Side-chain recognition between a minibinder and a Spirosoma DUF4440 protein

The target is a DUF4440 domain-containing protein from Spirosoma, possibly just one domain of it, and the binder is a 76-residue helical miniprotein. All structures and binding changes described here are computational predictions, not measurements.

Target sequence: MKTDVILDQDEVAIQQIFSQLATAWNTGDAVAFGQCLTKDCDYVTFTGQHIKGRQENQQIHHDLFNSWALKGSILHAGSEPPTIAFLSDAIALIHSTGTIQLRFQKKPPIDRLSIQTTVLIKTGDGWKVRAFHNCRVQKPGLFQRLLMAFKSK

Starting binder sequence: GDEERRRKFRRIYRIFLRFYVEGPNDDEIDDNIKKFLKDNKDSEDKDLIQETLDQFLDDAADYEQEEKLGKKYGLR

The predicted pose of the binder on its target:
């Protein structure tokens, strides 16, 4: 059982990891992004690709941060704080939401909302992301929009 | 009404796609987008243009993310 003091320190450290990830994204810093991950991190993108390990993650994020579409993009955390569930004193399960605002977009797009499941582990170097799974919140398609319109009548 | 709006959306979307495909570099693509927005700042379709650009940018971001993964796994 964790003491209240240990929980406060671990929660602050976990929140700092998410802040560091957001800063790395917002400054296009793939090395800083990778330093938040364990060397063997399992990272699943919103498109369902499984990126294995810190080094592969750094290279892919470097390429994305320099792509025409993603360069200069801003990660916005969702309005609700992440939920943290400690599975042990060294393993945390987190759910969070966010969206990415691209260049030329006037506001963060609601239809690019994503939800993440993240597992952090406490290492000798502090808390690190061991697993990350991103999921795009899907908006209703034409079929569902038509069905909802018929039902509301 | 809705058919007219969808037709305009597709026309505008193709304009942005042309900028993306034909632009020789990132700066030229950006300049063409900026010019198009400026030229249409007083258009009755101004909000539709921005909505279409937002969707095009989202789609381009998805494409570029898929392309990076495709190179990694040799899917191309």
């Amino acid at each position: 059982m964790k003491t209240d003091v240990i929980l406060d320190q671990d929660e602050v450290a976990i929140q700092q990891i998410f802040s560091q990830l957001a800063t790395a994204w917002n400054t296009g810093d793939a090395v800083a992004f990778g330093q938040c991950l364990t060397k063997d991190c399992d990272y699943v993108t919103f498109t369902g690709q499984h990126i294995k390990g810190r080094q592969e993650n750094q290279q892919i994020h470097h390429d994305l941060f320099n792509s025409w579409a993603l360069k200069g993009s801003i990660l916005h955390a969702g309005s609700e704080p992440p939920t943290i569930a400690f599975l042990s004193d060294a393993i945390a399960l987190i759910h969070s939401t966010g969206t990415i605002q691209l260049r030329f977009q006037k506001k963060p797009p609601i239809d690019r909302l994503s939800i993440q499941t993240t597992v952090l582990i406490k290492t000798g170097d502090g808390w690190k992301v061991r697993a990350f799974h991103n999921c795009r919140v899907q908006k209703p398609g034409l079929f569902q929009r038509l069905l909802m319109a018929f039902k509301s009548k | 009404g809705d058919e007219e709006r969808r037709r305009k959306f597709r026309r505008i979307y193709r304009i942005f796609l042309r900028f993306y495909v034909e632009g020789p570099n990132d700066d030229e693509i950006d300049d063409n987008i900026k010019k198009f927005l400026k030229d249409n700042k007083d258009s009755e379709d101004k909000d539709l243009i921005q909505e279409t650009l937002d969707q095009f940018l989202d789609d381009a971001a998805d494409y570029e993310q898929e392309e990076k993964l495709g190179k990694k796994y040799g899917l191309r």

The starting design meets the target mainly through its second and third helices. Binder Tyr20, Asp26, Ile29, Asp30, Ile33, Phe56 and Leu57 gather around Trp68, on a target loop, and some also reach Phe104, on another target loop. Helix 3 runs from there past target Arg112 and Phe46 to the target helix bearing Ile60 and Leu64. Each candidate is made by mutating the baseline, the best binder so far, and is compared with it.

1. In p.Asp26His + p.Lys34Arg, both mutations lie in helix 2, where Asp26 touches target Trp68 and forms a salt bridge with target Lys71, and Lys34 rests on target Phe104. Predicted affinity is essentially unchanged, and the baseline stays. His26 lies against target Ser67 and Trp68 without the bridge, while Arg34 keeps the lysine's contact. The ion pair therefore appears dispensable.

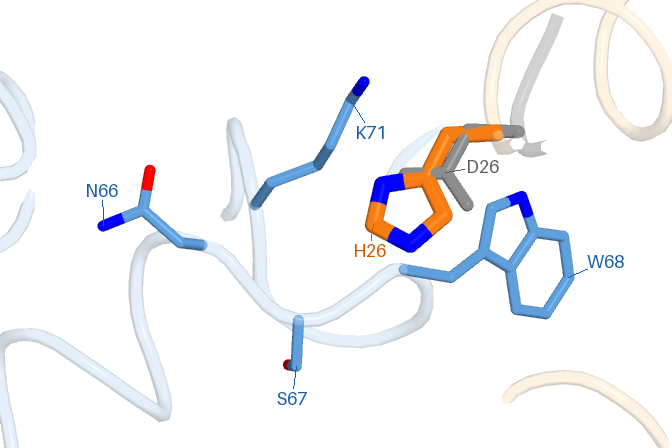
Binder p.Asp26His near target Ser67, Trp68 and Lys71, with the old side chain gray, the new one orange and target residues blue. The close-ups each come from a single predicted structure, whose polar contacts are dashed; the text goes by what most predictions agree on, which may be fewer bonds.

2. The candidate p.Asp62Glu + p.Lys72Arg alters helix 3. Asp62 touches target Phe46 and pairs with target Arg112 and Arg136, while Lys72 touches target Ile60 and pairs with target Glu56. Predicted binding is stronger, and both mutations enter the baseline. Glu62 only grazes target Phe46, and Arg72 lies along target Gln59 and Ile60. With the old salt bridges gone, the contacts do not explain the gain, and neither mutation can be credited alone.

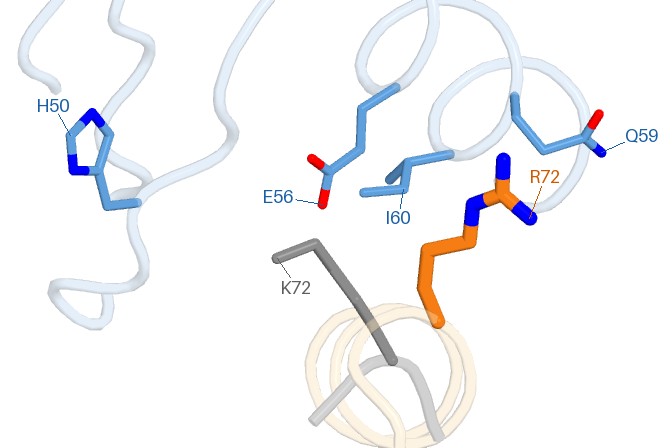
Binder p.Lys72Arg beside target Glu56, Gln59 and Ile60.

3. The mutation p.Asp58Glu lengthens a helix 3 acid that hydrogen-bonds to target Gln105 and forms a salt bridge with target Arg112. The modelled interaction is about as strong as before, so the baseline stands. Glu58 keeps the hydrogen bond and touches the arginine without pairing with it. Binder Gln55 gains a hydrogen bond to that arginine, which may compensate.

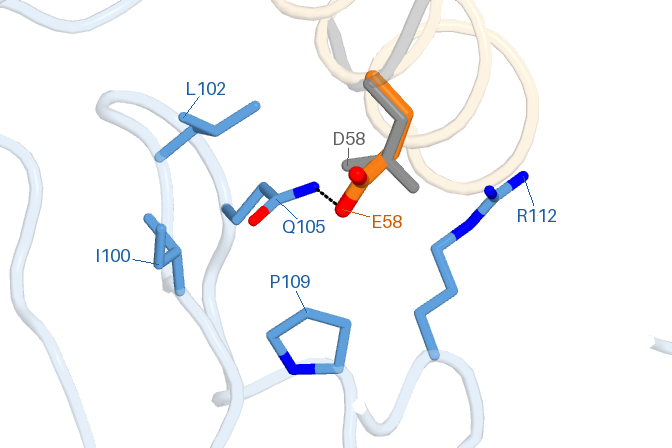
Binder p.Asp58Glu with target Leu102, Gln105 and Arg112.

4. With p.Asp30Tyr, an aromatic ring replaces the helix 2 carboxylate that hydrogen-bonds to target Trp68, pairs with target Arg103 and touches target Phe104. Predicted affinity falls sharply, and the candidate is dropped. No reliable pose emerges, so the tyrosine's contacts are unknown. Plausibly, a bulky neutral ring cannot stand in for a small acid that links both target loops.

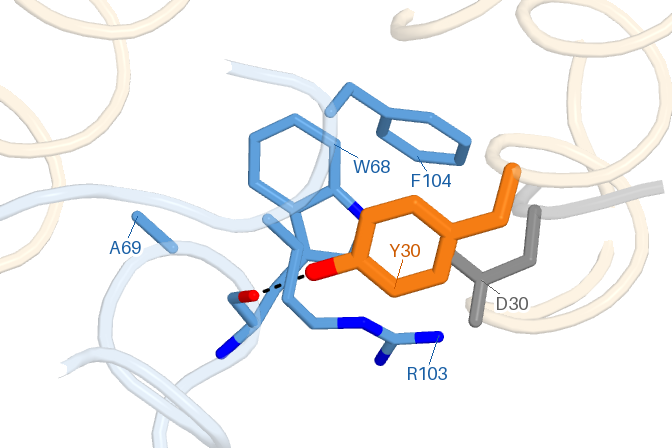
Binder p.Asp30Tyr with target Trp68, Arg103 and Phe104.

5. The mutation p.Gln65Tyr replaces a helix 3 amide lying against target Phe46, Leu64 and Leu70. The change is computed to be favorable and joins the baseline. Tyr65 settles against target Thr45 and Leu64. This patch is largely nonpolar, so it probably suits a more hydrophobic side chain better than an amide, which is costly to withdraw from water.

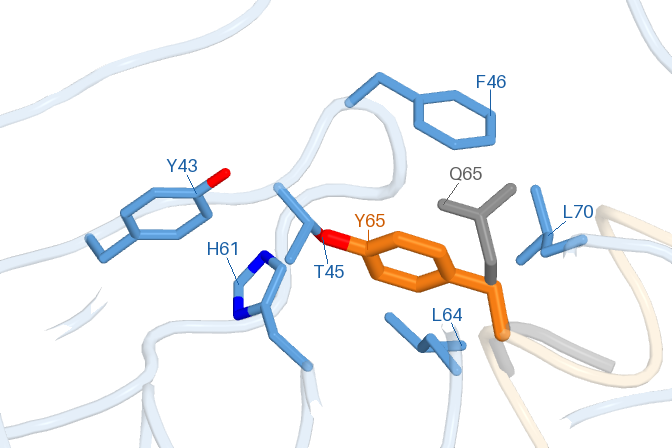
Binder p.Gln65Tyr among target Thr45, Phe46, Leu64 and Leu70.

6. In p.Glu64Asp + p.Tyr73Val, two helix 3 side chains shrink. Glu64 hydrogen-bonds to target Ser67 and the backbone of target Trp68 and Ala69, and Tyr73 to target Glu56. Predicted binding holds level, and neither mutation is kept. Asp64 retains the bonds to target Ser67 and Ala69, while Val73 merely brushes target Glu56 and Ile60. A shorter acid seems to hold the loop adequately, and the tyrosine's hydrogen bond appears optional.

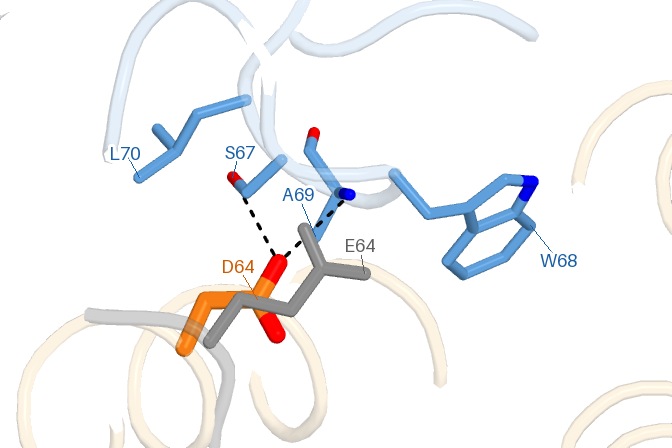
Binder p.Glu64Asp at the target loop from Ser67 to Leu70.

7. The candidate p.Gln50Asn + p.Phe56Met + p.Leu57Phe changes the earlier part of helix 3. Gln50 hydrogen-bonds to the backbone of target Phe104 and touches target Lys106, Phe56 meets target Trp68, and Leu57 sits among target Trp68, Leu102 and Phe104. The modelled interaction gets much weaker, leaving the baseline in place. Asn50 has no lasting contact, although Met56 and Phe57 keep their predecessors' partners and Phe57 adds target Ala69. Binder Asp54 and Asp58 lose their hydrogen bonds to target Gln105. Shorter reach at 50 and crowding at 57 could both contribute.

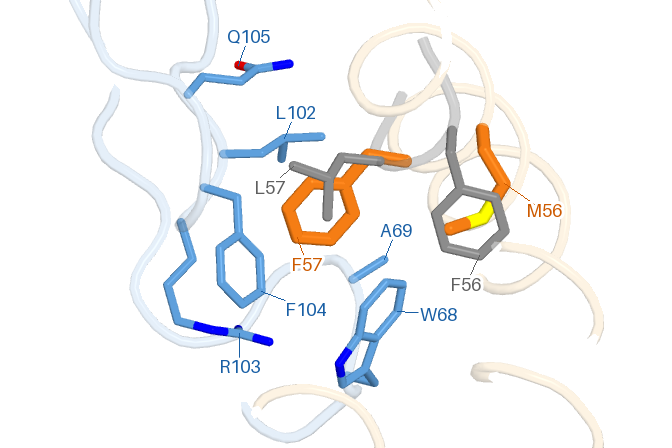
Binder p.Leu57Phe + p.Phe56Met with target Trp68, Leu102 and Phe104.

8. The mutation p.Asp54His affects a helix 3 residue that touches target Gln105 and makes a backbone hydrogen bond to it. Predicted affinity falls, and Asp54 stays. His54 instead meets target Pro109 and hydrogen-bonds to target Asp111, while binder Gln50 loses its bond to the backbone of target Phe104. The new contacts apparently fail to repay the disturbed hold on this loop.

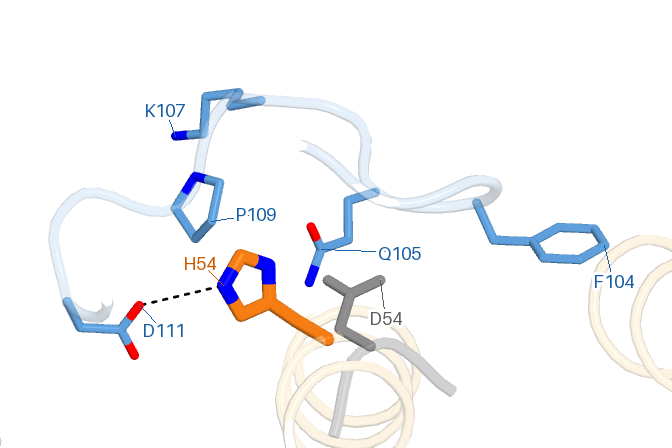
Binder p.Asp54His near target Gln105, Pro109 and Asp111.

9. The candidate p.Asp54Ser + p.Leu57Trp + p.Glu62Ile alters three helix 3 contacts: Asp54 with target Gln105, Leu57 with target Trp68, Leu102 and Phe104, and Glu62 with target Phe46. The combination is computed to be strongly unfavorable and is set aside. Ser54 scarcely reaches target Gln105, Trp57 adds target Ala69 and Arg103, and Ile62 adds target Thr47. Binder Gln50 and Asp58 lose their hydrogen bonds to the target's Phe104 loop, suggesting a poorer fit there, though this candidate cannot single out a cause.

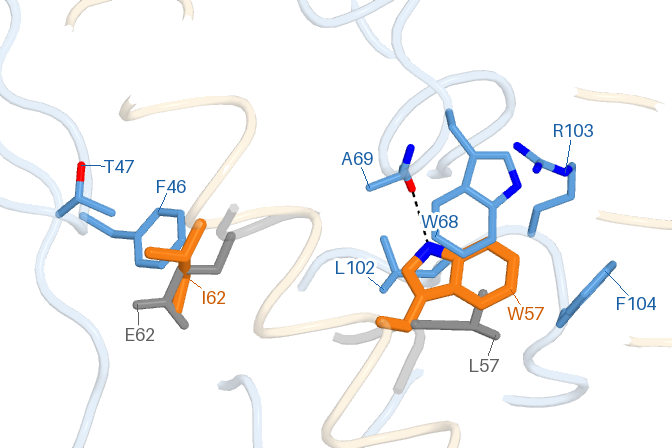
Binder p.Leu57Trp + p.Glu62Ile with target Phe46, Thr47, Trp68 and Phe104.

10. With p.Tyr65Val, a small branched side chain replaces the helix 3 ring that rests on target Thr45 and Leu64. Predicted affinity hardly moves, and the baseline keeps tyrosine. Val65 contacts target Phe46, and binder Glu62 gains a salt bridge to target Arg136. Since valine roughly matches tyrosine, hydrophobic character may matter more here than an aromatic ring.

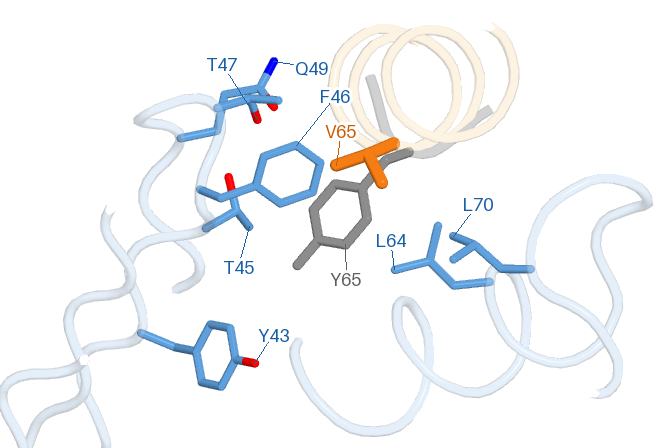
Binder p.Tyr65Val among target Thr45, Phe46 and Leu64.

11. In p.Asp54Gln + p.Glu64Asn + p.Glu66Gln, three helix 3 acids become amides. Asp54 adjoins target Gln105, Glu64 hydrogen-bonds to the target loop from Ser67 to Ala69, and Glu66 touches target Thr47. Predicted binding is far weaker, and none is retained. Gln54 turns to target Leu102, Pro109 and Arg112, while Asn64 and Gln66 only skim target Ser67 and Gln49, respectively. Lost hydrogen bonds at 54 and 64 are a likely cause, but their effects cannot be separated.

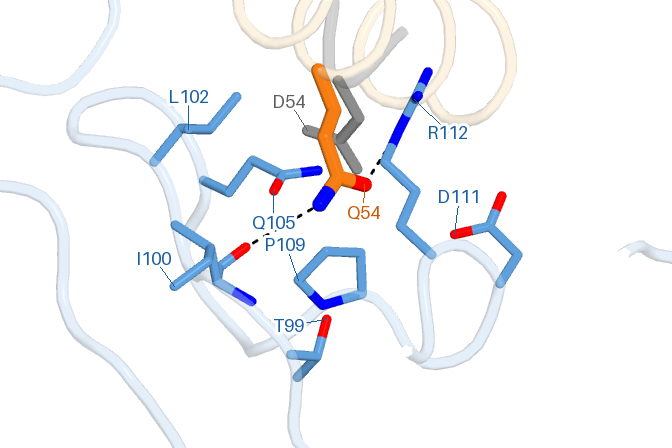
Binder p.Asp54Gln near target Leu102, Gln105, Pro109 and Arg112, with the old binder laid onto the new pose.

12. The candidate p.Glu62Leu + p.Glu64Lys + p.Tyr73Lys also concerns helix 3, where Glu62 touches target Phe46, Glu64 bonds to the target's Trp68 loop, and Tyr73 bonds to target Glu56. The modelled interaction gets weaker, and the baseline is unchanged. Leu62 keeps its contact, Lys64 touches target Ser67 without hydrogen bonding, and Lys73 finds no stable partner. Lysine cannot accept hydrogen bonds from backbone amides, which may explain part of the loss, despite a new salt bridge between binder Lys68 and target Asp63.

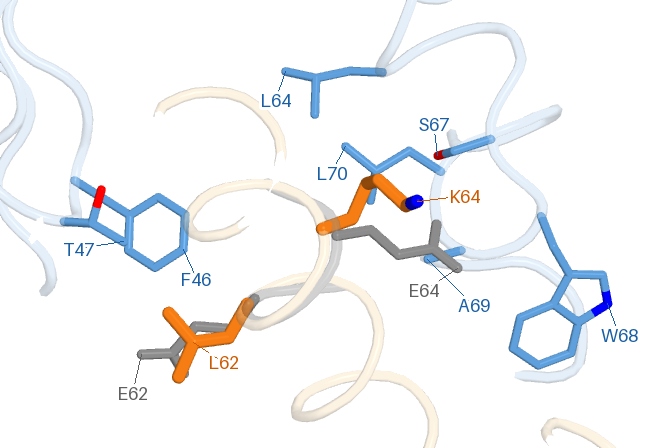
Binder p.Glu64Lys + p.Glu62Leu with target Phe46, Ser67, Trp68 and Ala69.

13. The mutation p.Leu57Pro replaces the helix 3 leucine lodged among target Trp68, Leu102 and Phe104. Predicted affinity falls steeply, so leucine remains. Of those partners, Pro57 reaches only Leu102, and binder Ala61, Glu62 and Glu64 also lose contacts. Proline probably underfills the site and, lacking a backbone amide hydrogen, disturbs the helix.

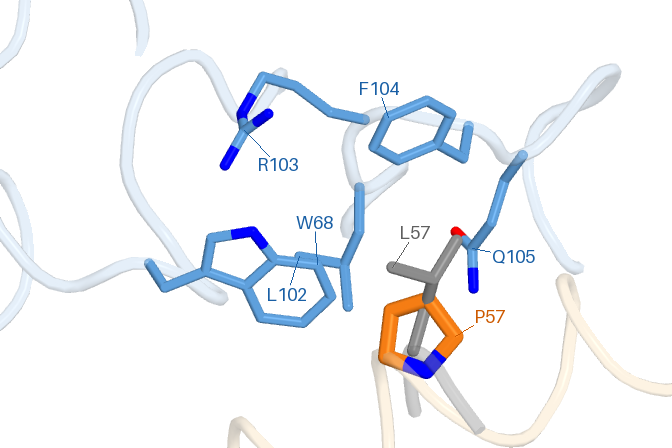
Binder p.Leu57Pro facing target Trp68, Leu102 and Phe104.

14. In p.Leu53Phe + p.Glu64Pro + p.Tyr65Arg, all on helix 3, the outgoing Leu53 grazes target Phe104, Glu64 bonds to the target's Trp68 loop, and Tyr65 lies on target Thr45 and Leu64. The set is computed to be highly unfavorable and is discarded. Phe53 meets target Phe104 and Pro64 meets target Leu64, but Arg65 makes no persistent contact. The binder shifts, losing hydrogen bonds at 50, 54 and 64. A proline within the helix and a charge facing a nonpolar patch may both be responsible.

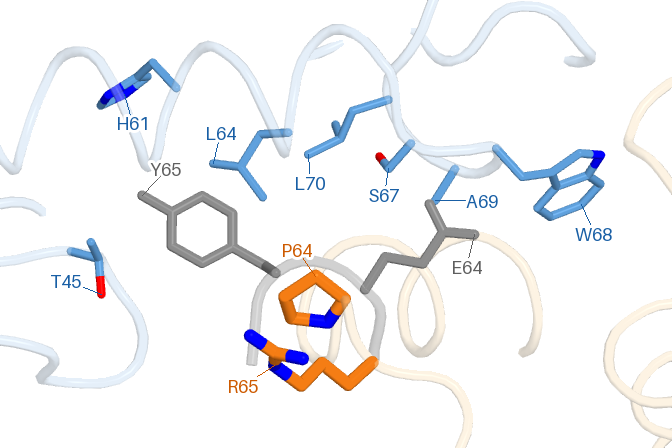
Binder p.Glu64Pro + p.Tyr65Arg with target Thr45, Leu64, Ser67 and Trp68.

15. The mutation p.Leu57Trp now appears alone, at the helix 3 position between target Trp68, Leu102 and Phe104. Predicted binding is much weaker, and the baseline holds. Trp57 keeps those partners, adds target Ala69 and Arg103, and hydrogen-bonds to the alanine's backbone. However, binder Gln50 and Asp54 lose their bonds to target Phe104 and Gln105. The large indole seems to gain contacts at its neighbors' expense, and could by itself account for the result of candidate 9.

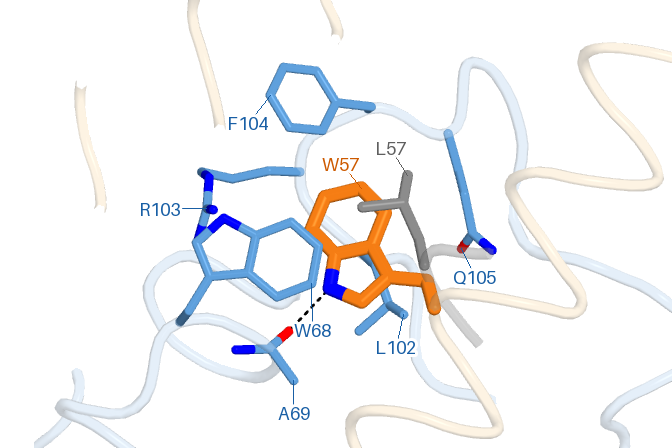
Binder p.Leu57Trp with target Trp68, Ala69, Leu102, Arg103 and Phe104.

16. The candidate p.Pro24Lys + p.Asp58Glu + p.Lys68Val spans a binder loop and helix 3. Pro24 has no regular target partner, Asp58 engages target Gln105 and Arg112 but sits near the like charge of target Asp111, and Lys68 touches target Asp63 and Leu64. Predicted affinity rises, and all three mutations enter the baseline. Lys24 remains unengaged, Glu58 keeps the hydrogen bond and salt bridge without the close like charge, and Val68 keeps the lysine's partners. Binder Tyr65 and Tyr73 gain contacts with target Leu70 and Ile60, respectively. Reduced repulsion and better nonpolar packing may help, although p.Asp58Glu alone is neutral on an earlier baseline.

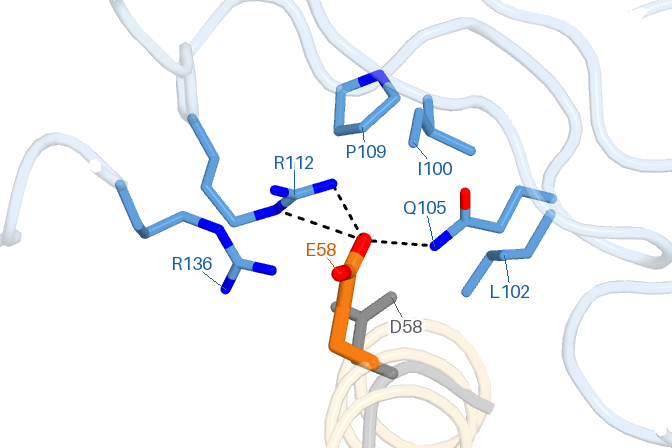
Binder p.Asp58Glu near target Gln105, Arg112 and Arg136.

Candidate 16 is the best design overall, carrying p.Pro24Lys + p.Asp58Glu + p.Asp62Glu + p.Gln65Tyr + p.Lys68Val + p.Lys72Arg. Its predicted binding is far stronger than that of the starting design, and its interface is modelled with confidence.

Final binder sequence: GDEERRRKFRRIYRIFLRFYVEGKNDDEIDDNIKKFLKDNKDSEDKDLIQETLDQFLEDAAEYEYEEVLGKRYGLR

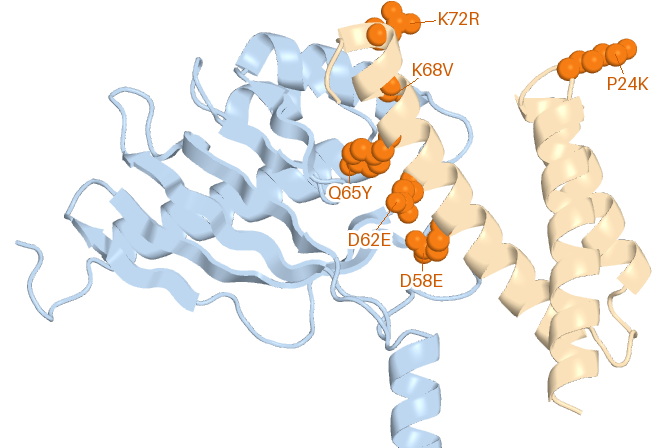
The final complex, with the target pale blue, the binder pale orange and side chains that differ from the start as orange spheres.

The predictions favor a binder that surrounds target Trp68 and Phe104 with nonpolar side chains and secures their loops with hydrogen bonds. On the binder, this means leucine at 57, aspartate at 30 and 54, and probably glutamine at 50 and an acid at 64. Farther along helix 3, they favor a hydrophobic residue such as tyrosine or valine at 65. Binder Glu58, Glu62, Val68 and Arg72 are supported as gains only in combination, while positions 26, 34 and 73 appear to tolerate some change. The predictions argue against bulky rings at 30 or 57, proline within helix 3, removal of the acid at 64, and extra contacts that cost hydrogen bonds to the target's Phe104 loop.